# Designing a minibinder against a DUF2218 domain-containing protein

Target, a DUF2218 domain-containing protein from Rhodospirillales: MARVPTTSPARYLGQLCKHFAHKVPATHDAETGRIEFPFGLCELATGKDVLVMCVSAIDPDSLARMEDVIGSHLTRFAFREPVEISWTRGEA

Starting minibinder, 93 residues: DEYLKLILRFYKEIAGKKYTAEEMIDRVIEGFKKEAKTSKVAKKYAKELEKARKKNEKSLKVKASNGEKDSEIFDDVMFEAFTRIWIKSGNSQ

Here is the predicted structure of the unmutated complex.
């Protein structure tokens, strides 16, 4: 899981879901999102000044891939307001 | 990430200045075109940004006249170029 402080959580949630929807199943509304990769799942939610991203996968290599692909794309979208992404691995 | 290094450098030169969204987009395109001589990444982004700029030419003026923030308009064009490159690439990029 990552909790990303931002003043634009809904904007980034929408960008992530719209971006990936071109190649994988992805849906969202104003407050939540879901992106289904062949190697894992990303679930997103907004809070007050925070974007929450939860990734899951069947093995550690796929989990690391999920963290990398979601994190790198968010960092690219947020180039004007650099975000800090810290993945905390916990139980689902 | 070569893209991130380049865009951060180009944005540093325009941040805090009172550029319109169109001016910011054009300056970033100029930066990528310069780097395209030695970077394939820069060449891809220069091409896709020009396409996005041209596609949005009329709407950029309408959005500005409607009071939309230049920074958000700029971000949307950058996002479009990202997505075009993503569509053309494999899912590992």
């Amino acid at each position: 899981m990552a909790r990303v402080p931002t003043t634009s959580p809904a904007r980034y949630l929408g960008q992530l879901c719209k971006h990936f929807a071109h190649k994988v199943p992805a849906t969202h509304d104003a407050e939540t999102g879901r992106i289904e990769f062949p190697f894992g799942l990303c679930e997103l939610a907004t809070g007050k000044d925070v974007l929450v991203m939860c990734v899951s996968a069947i093995d550690p290599d796929s989990l690391a891939r999920m963290e990398d692909v979601i994190g790198s794309h968010l960092t690219r979208f947020a180039f004007r307001e650099p975000v800090e992404i810290s993945w905390t691995r916990g139980e689902a | 990430d070569e893209y991130l290094k380049l865009i951060l450098r180009f944005y540093k030169e325009i941040a805090g200045k009172k550029y319109t969204a169109e001016e910011m987009i054009d300056r970033v395109i100029e930066g990528f075109k310069k780097e395209a001589k030695t970077s394939k990444v820069a060449k891809k982004y220069a091409k896709e940004l020009e396409k996005a700029r041209k596609k949005n030419e009329k709407s950029l003026k309408v959005k500005a006249s409607n009071g939309e923030k230049d920074s958000e308009i700029f971000d949307d064009v950058m996002f479009e170029a990202f997505t075009r490159i993503w569509i053309k690439s494999g899912n590992s990029q």

The target site comprised a helical surface, including R11, Q15, H19, H22, K23, H73, R76 and F77, and a loop bearing F79 and R80. Binder residues I7, L8 and Y11 of helix 1, with F74 and M78 of helix 4, gathered around the target's F79. Farther along helix 4, the binder's own F79, F82, T83, W86 and I87 lay against the helical surface. Binder D1, D75 and D76 formed salt bridges with target R76, R80 and R11, respectively.

All complexes were modeled, so every structure and binding outcome here is a prediction rather than a measurement. Each round made substitutions in the incumbent, the best binder up to that point, and was judged against it.

## Round 1

With L8Y, E72Q and F74H, the binder was predicted to bind far worse. L8 had rested on target F79 and F74 on target F79 and R80, while E72 only grazed target R11. The variant had no reliable pose, so its contacts were unknown. Adding polar groups beside the target's phenyl ring may have disrupted a hydrophobic cluster.

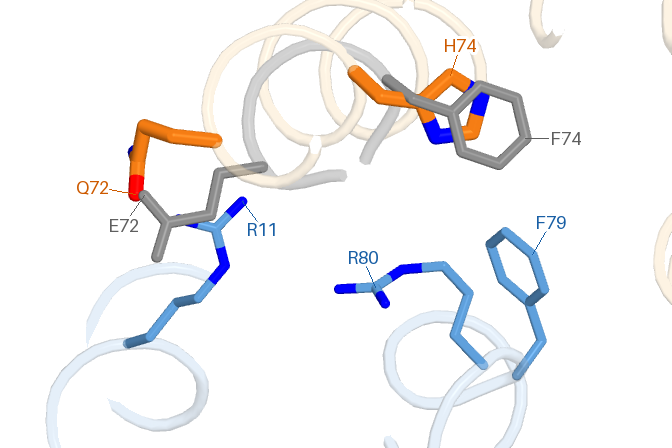
F74H and E72Q overlaid on the incumbent's pose near target R11, F79 and R80, with old side chains gray, new ones orange and target residues blue. Here and below, any dashes link polar atoms that lie close in one sampled model; the description keeps to bonds found in a majority of the models.

## Round 2

Y11E and D75W also gave far worse predicted binding, and the complex could not be modeled with confidence. The pair removed a helix 1 ring that lay against target F79 and R80, along with the helix 4 salt bridge to R80. Glutamate is a poor substitute for aromatic packing, and tryptophan cannot balance an arginine's charge, so either could have been responsible.

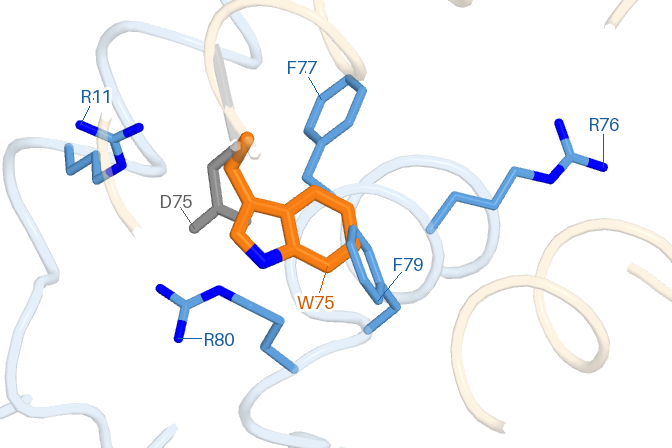
D75W overlaid on the incumbent's pose near target R11, F79 and R80.

## Round 3

The variant carrying L4I and N91F was predicted to bind worse. In helix 1, I4 packed against target T75 and R76, where leucine had only brushed T75 and F79. In the binder's tail, F91 reached target F20, K23, V24, F37, F39 and V69, far beyond asparagine's light touch. Meanwhile, binder Y11 lost target F79, and binder F82 lost target R76 and F77. The new hydrophobic patch may have come at the expense of the central interface.

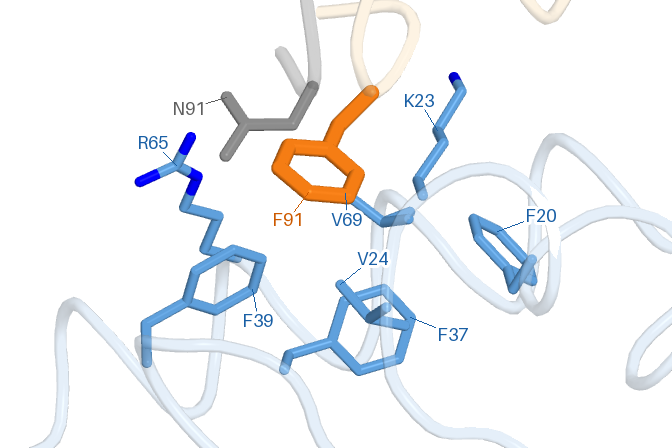
N91F with target F20, K23, V24, F37, F39 and V69.

## Round 4

Predicted binding was far worse with F74Q and N91I. No dependable pose emerged. Since binder N91 had scarcely met the target, the likelier cause was the exchange of F74, a ring lying on target F79 and R80, for a flexible polar amide.

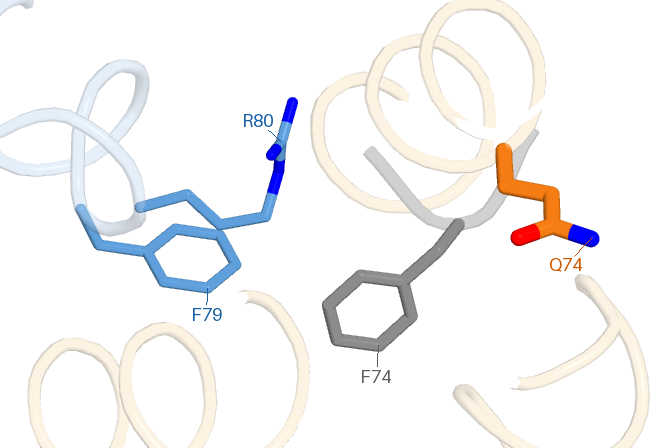
F74Q overlaid on the incumbent's pose beside target F79 and R80.

## Round 5

E72Q, D76Y and G90Q together were predicted to bind far worse, leaving the binder's placement uncertain. Binder D76 had formed a salt bridge with target R11, whereas E72 and G90 had only skimmed target R11 and K23, respectively. Removing two helix 4 acids near an arginine plausibly weakened the charge match.

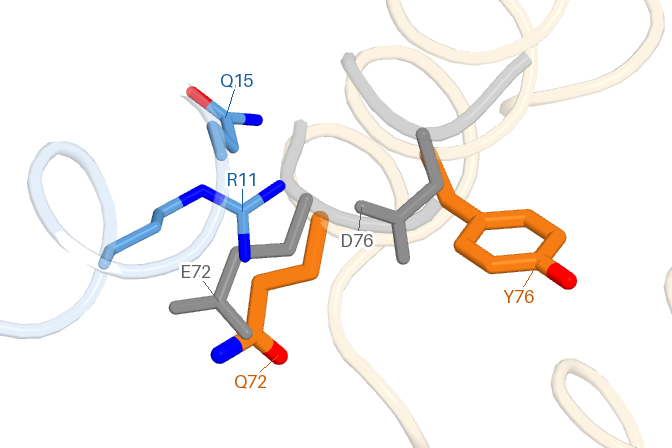
E72Q and D76Y overlaid on the incumbent's pose near target R11 and Q15.

## Round 6

Combining L8Y, Y11W and D75G led to far worse predicted binding and no trustworthy pose. Two binder side chains touching target F79 grew larger, and the salt bridge from D75 to target R80 was removed. Glycine also tends to destabilize helices, so crowding, lost charge and a looser helix 4 were all possible causes.

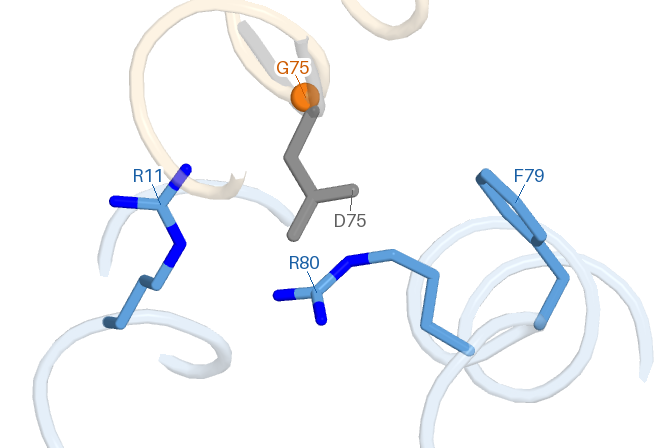
D75G overlaid on the incumbent's pose near target R11, F79 and R80.

## Round 7

L8Y with D76L was predicted to bind worse. The binder's new Y8 hardly reached target F79, on which leucine had packed, and L76 made no lasting target contact in place of the salt bridge to R11. Both positions thus gave up an interaction, and their costs could not be separated.

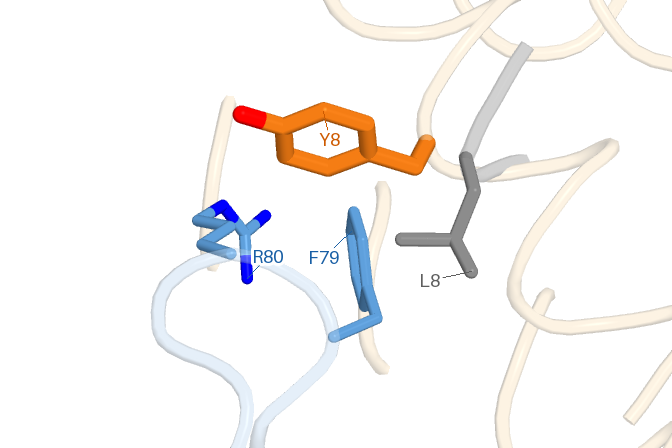
L8Y beside target F79 and R80.

## Round 8

L8Q and F79A were predicted to bind better, and this variant became the incumbent. Binder Q8 only grazed target F79 and P82. Binder A79 kept its contact with target F77 but covered less of the surface around Q15 and H19 than the ring had. Elsewhere, binder L4 settled onto target F79. Helix 1 may have seated more comfortably, but the thinner contacts at the substituted positions did not explain the gain.

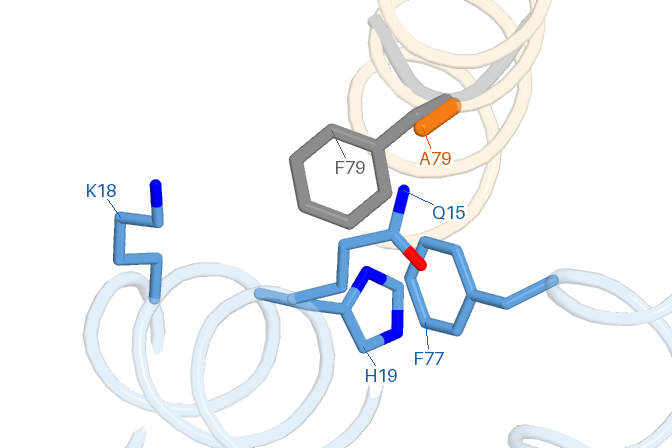
F79A facing target Q15, K18, H19 and F77.

## Round 9

Adding I7R and F74V made predicted binding far worse. Binder R7 still touched target F79 and gained hydrogen bonds to the backbone of target T75 and R76, while V74 still met target F79 and R80. However, binder L4 lost target F79, and binder D75 lost its salt bridge to target R80. The new hydrogen bonds apparently could not offset this rearrangement, and an extra positive charge may have suited the arginine-rich site poorly.

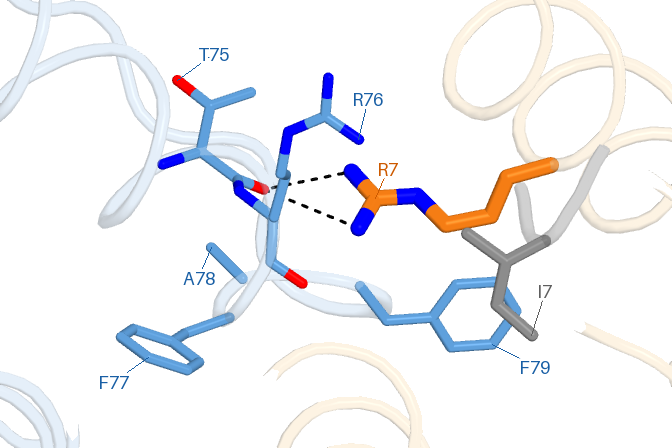
I7R with target T75, R76 and F79.

## Round 10

The pair F82L and I87T was predicted to bind far worse. In the incumbent, binder F82 spanned target H19, H73, R76 and F77, but leucine reached only R76 and F77. Binder T87 retained little of isoleucine's contact with target H22, and binder W86 lost its packing against target F20 and K23. The smaller side chains seemed to loosen this end of helix 4.

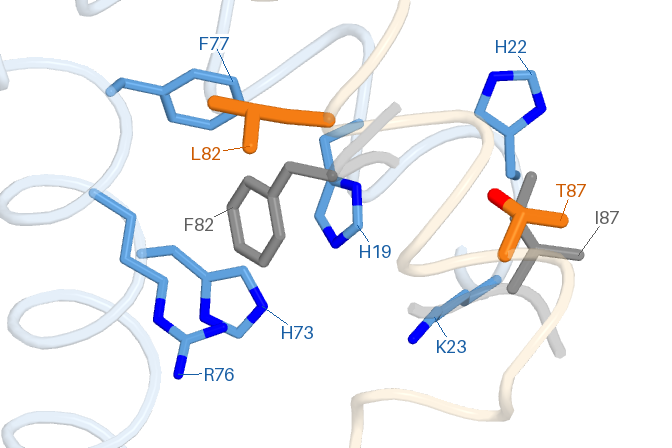
F82L and I87T with target H19, H22, H73, R76 and F77.

## Round 11

For F74W and M78G, the prediction was far worse binding, with no well-defined pose. Both original binder residues had lain against target F79. Tryptophan may have overfilled one side of this cluster, while glycine removed a hydrophobic side chain from the other and probably weakened the helix.

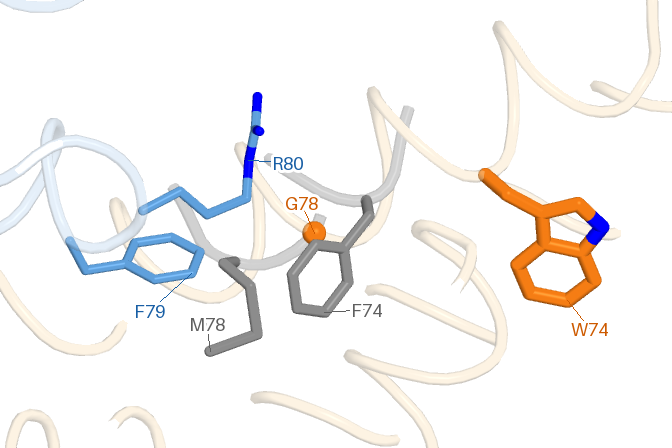
F74W and M78G overlaid on the incumbent's pose beside target F79 and R80.

## Round 12

S71Q and D75E left predicted binding about the same, and neither was kept. Binder Q71 packed on target R80, which serine had only brushed. The longer E75 formed salt bridges to both target R11 and R80, where aspartate had bridged only R80, and binder E68 also paired with that arginine. Binder F74 lost its contact with it, however. The added charge pairs brought no net benefit, perhaps because exposed salt bridges compete with water.

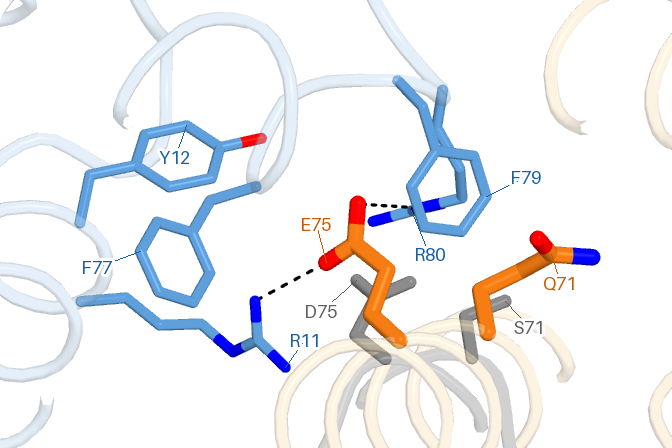
D75E and S71Q with target R11, F79 and R80.

## Round 13

With L4G and M78L, the design was predicted to bind far worse and could not be placed reliably. Binder L4 had covered target T75 and F79, which glycine had no side chain to do. Leucine kept position 78 hydrophobic, but its branched shape may have fitted target F79 less well than methionine.

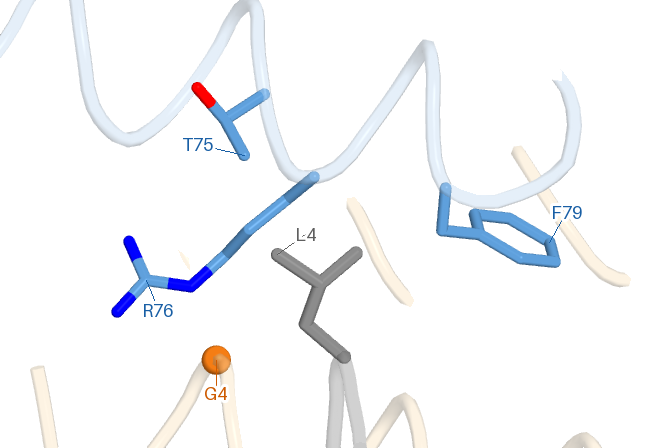
L4G near target T75, R76 and F79.

## Round 14

F74I and M78V gave worse predicted binding. Binder V78 still packed on target F79, but I74 had no persistent target contact, whereas phenylalanine had reached target F79 and R80. Hydrophobicity alone seemed insufficient, since these β-branched residues have shorter reach and are less suited to a helix.

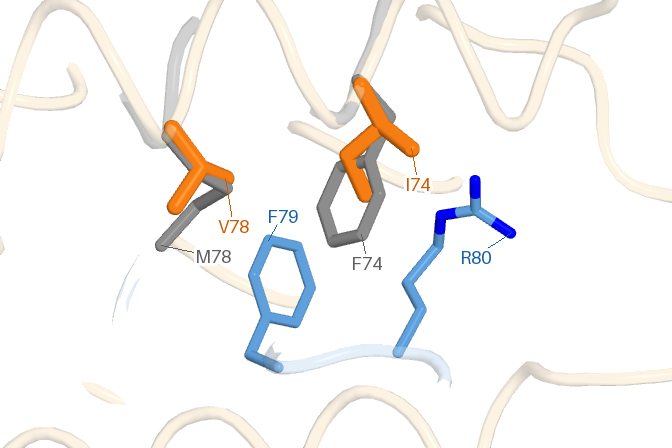
F74I and M78V beside target F79 and R80.

## Round 15

The combination of E72D, D75S and F82Y was predicted to bind better and became the incumbent. Binder Y82 preserved the ring's packing on target H19, H73, R76 and F77 and added hydrogen bonds to H73 and R76, as suits a tyrosine among polar neighbors. Binder S75 gave up the salt bridge to target R80 but hydrogen-bonded to target Q15. Binder D72 took over that bridge while still touching target R11, and binder S71 gained hydrogen bonds to target R80. No single substitution could be credited.

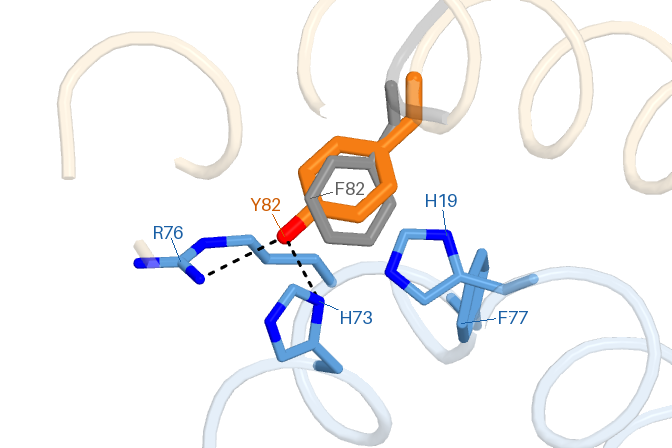
F82Y with target H19, H73, R76 and F77.

## Round 16

S75E and A79F were predicted to bind better still, and both were carried forward. Binder E75 kept the hydrogen bond to target Q15 and added salt bridges to target R11 and R80. The restored binder F79 extended alanine's contacts with target Q15 and F77 to K18 and H19. Charge pairing and broader packing could each have helped. The result also cautioned against crediting alanine for the gain in round 8.

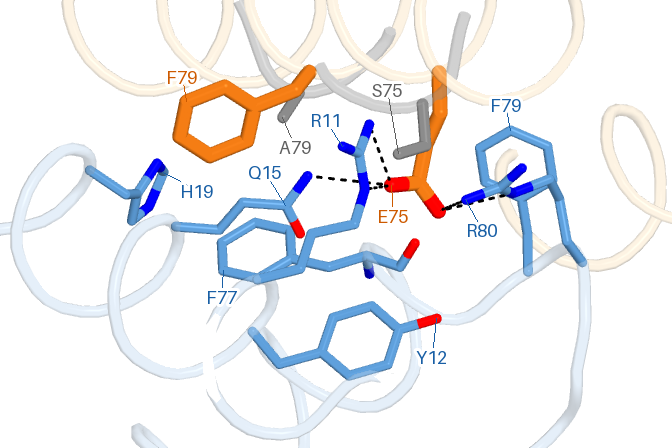
S75E and A79F with target R11, Q15, H19, F77, F79 and R80.

## Round 17

Introducing L4R, Y11F and F74V produced far worse predicted binding. Binder F11 retained tyrosine's packing on target F79 and R80. In contrast, R4 barely met target T75, and V74 barely met target F79. That ring also lost binder L4 and Q8, both of which had packed on it in the incumbent, so erosion of the surrounding cluster was a likely explanation.

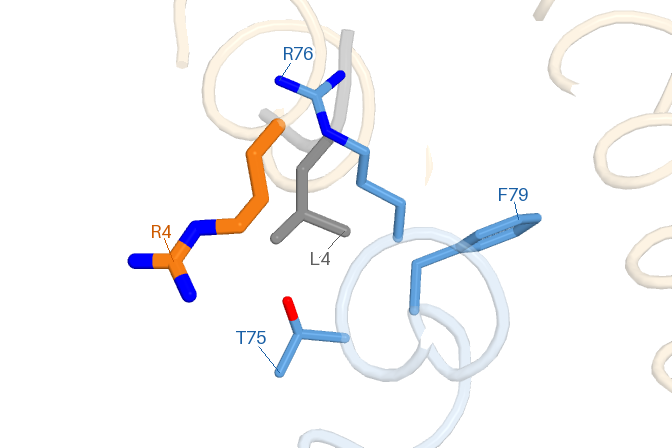
L4R near target T75, R76 and F79.

## Round 18

Q8F with F74H was predicted to bind far worse, and no convincing pose was found. Both original binder side chains had contacted target F79. A bulky ring at position 8 may have crowded it, while the smaller, more polar histidine may have been a poor replacement for phenylalanine at 74.

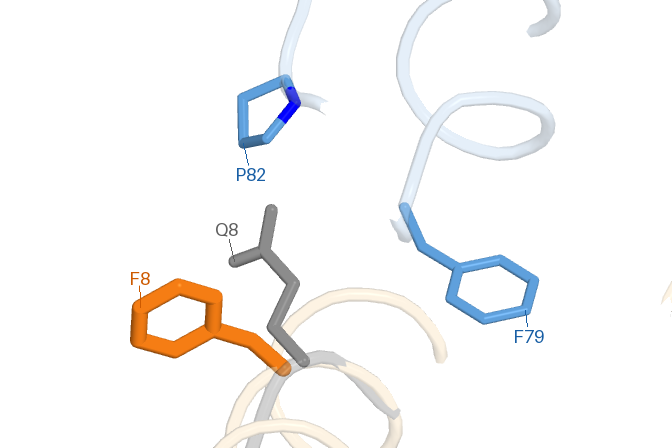
Q8F overlaid on the incumbent's pose near target F79 and P82.

## The best design and its lessons

The best design came from round 16: DEYLKLIQRFYKEIAGKKYTAEEMIDRVIEGFKKEAKTSKVAKKYAKELEKARKKNEKSLKVKASNGEKDSDIFEDVMFEAYTRIWIKSGNSQ

It differed from the start by L8Q, E72D, D75E and F82Y, had a confidently modeled interface and was predicted to bind far better.

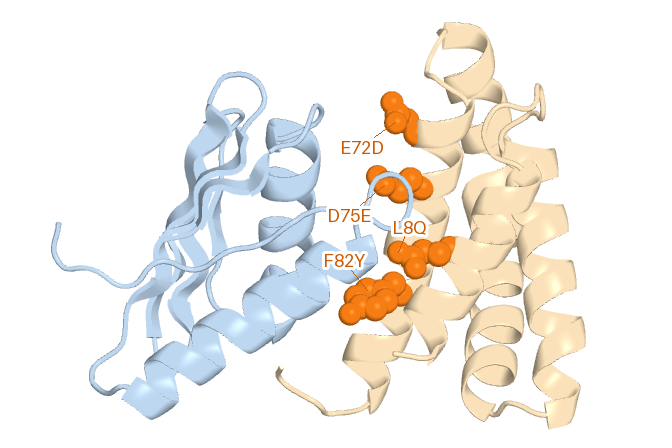
The final complex, with the target pale blue, the binder pale orange and side chains that differ from the start as orange spheres.

The predictions favored a close-fitting, largely hydrophobic enclosure for target F79, built from binder L4, I7, Y11, F74 and M78, with glutamine accepted at position 8. Every variant that replaced binder F74 or put a ring at position 8 fared worse, although all carried other substitutions too.

Against target R11 and R80, the favored design placed acids at binder positions 72, 75 and 76, supported by hydrogen bonds from S71, while binder D1 paired with target R76. Serine also served at 75 when D72 supplied the bridge to target R80.

On the helical surface, the predictions favored broad side chains on helix 4: phenylalanine at 79, a hydrogen-bonding tyrosine at 82 and tryptophan at 86, with T83 and I87 covering target H19 and H22. They argued against combinations that shrank positions 82 and 87, put glycine in the contacting helices or arginine at 4 or 7, stripped acids without replacement, or gained contacts at the edge while losing them at the center.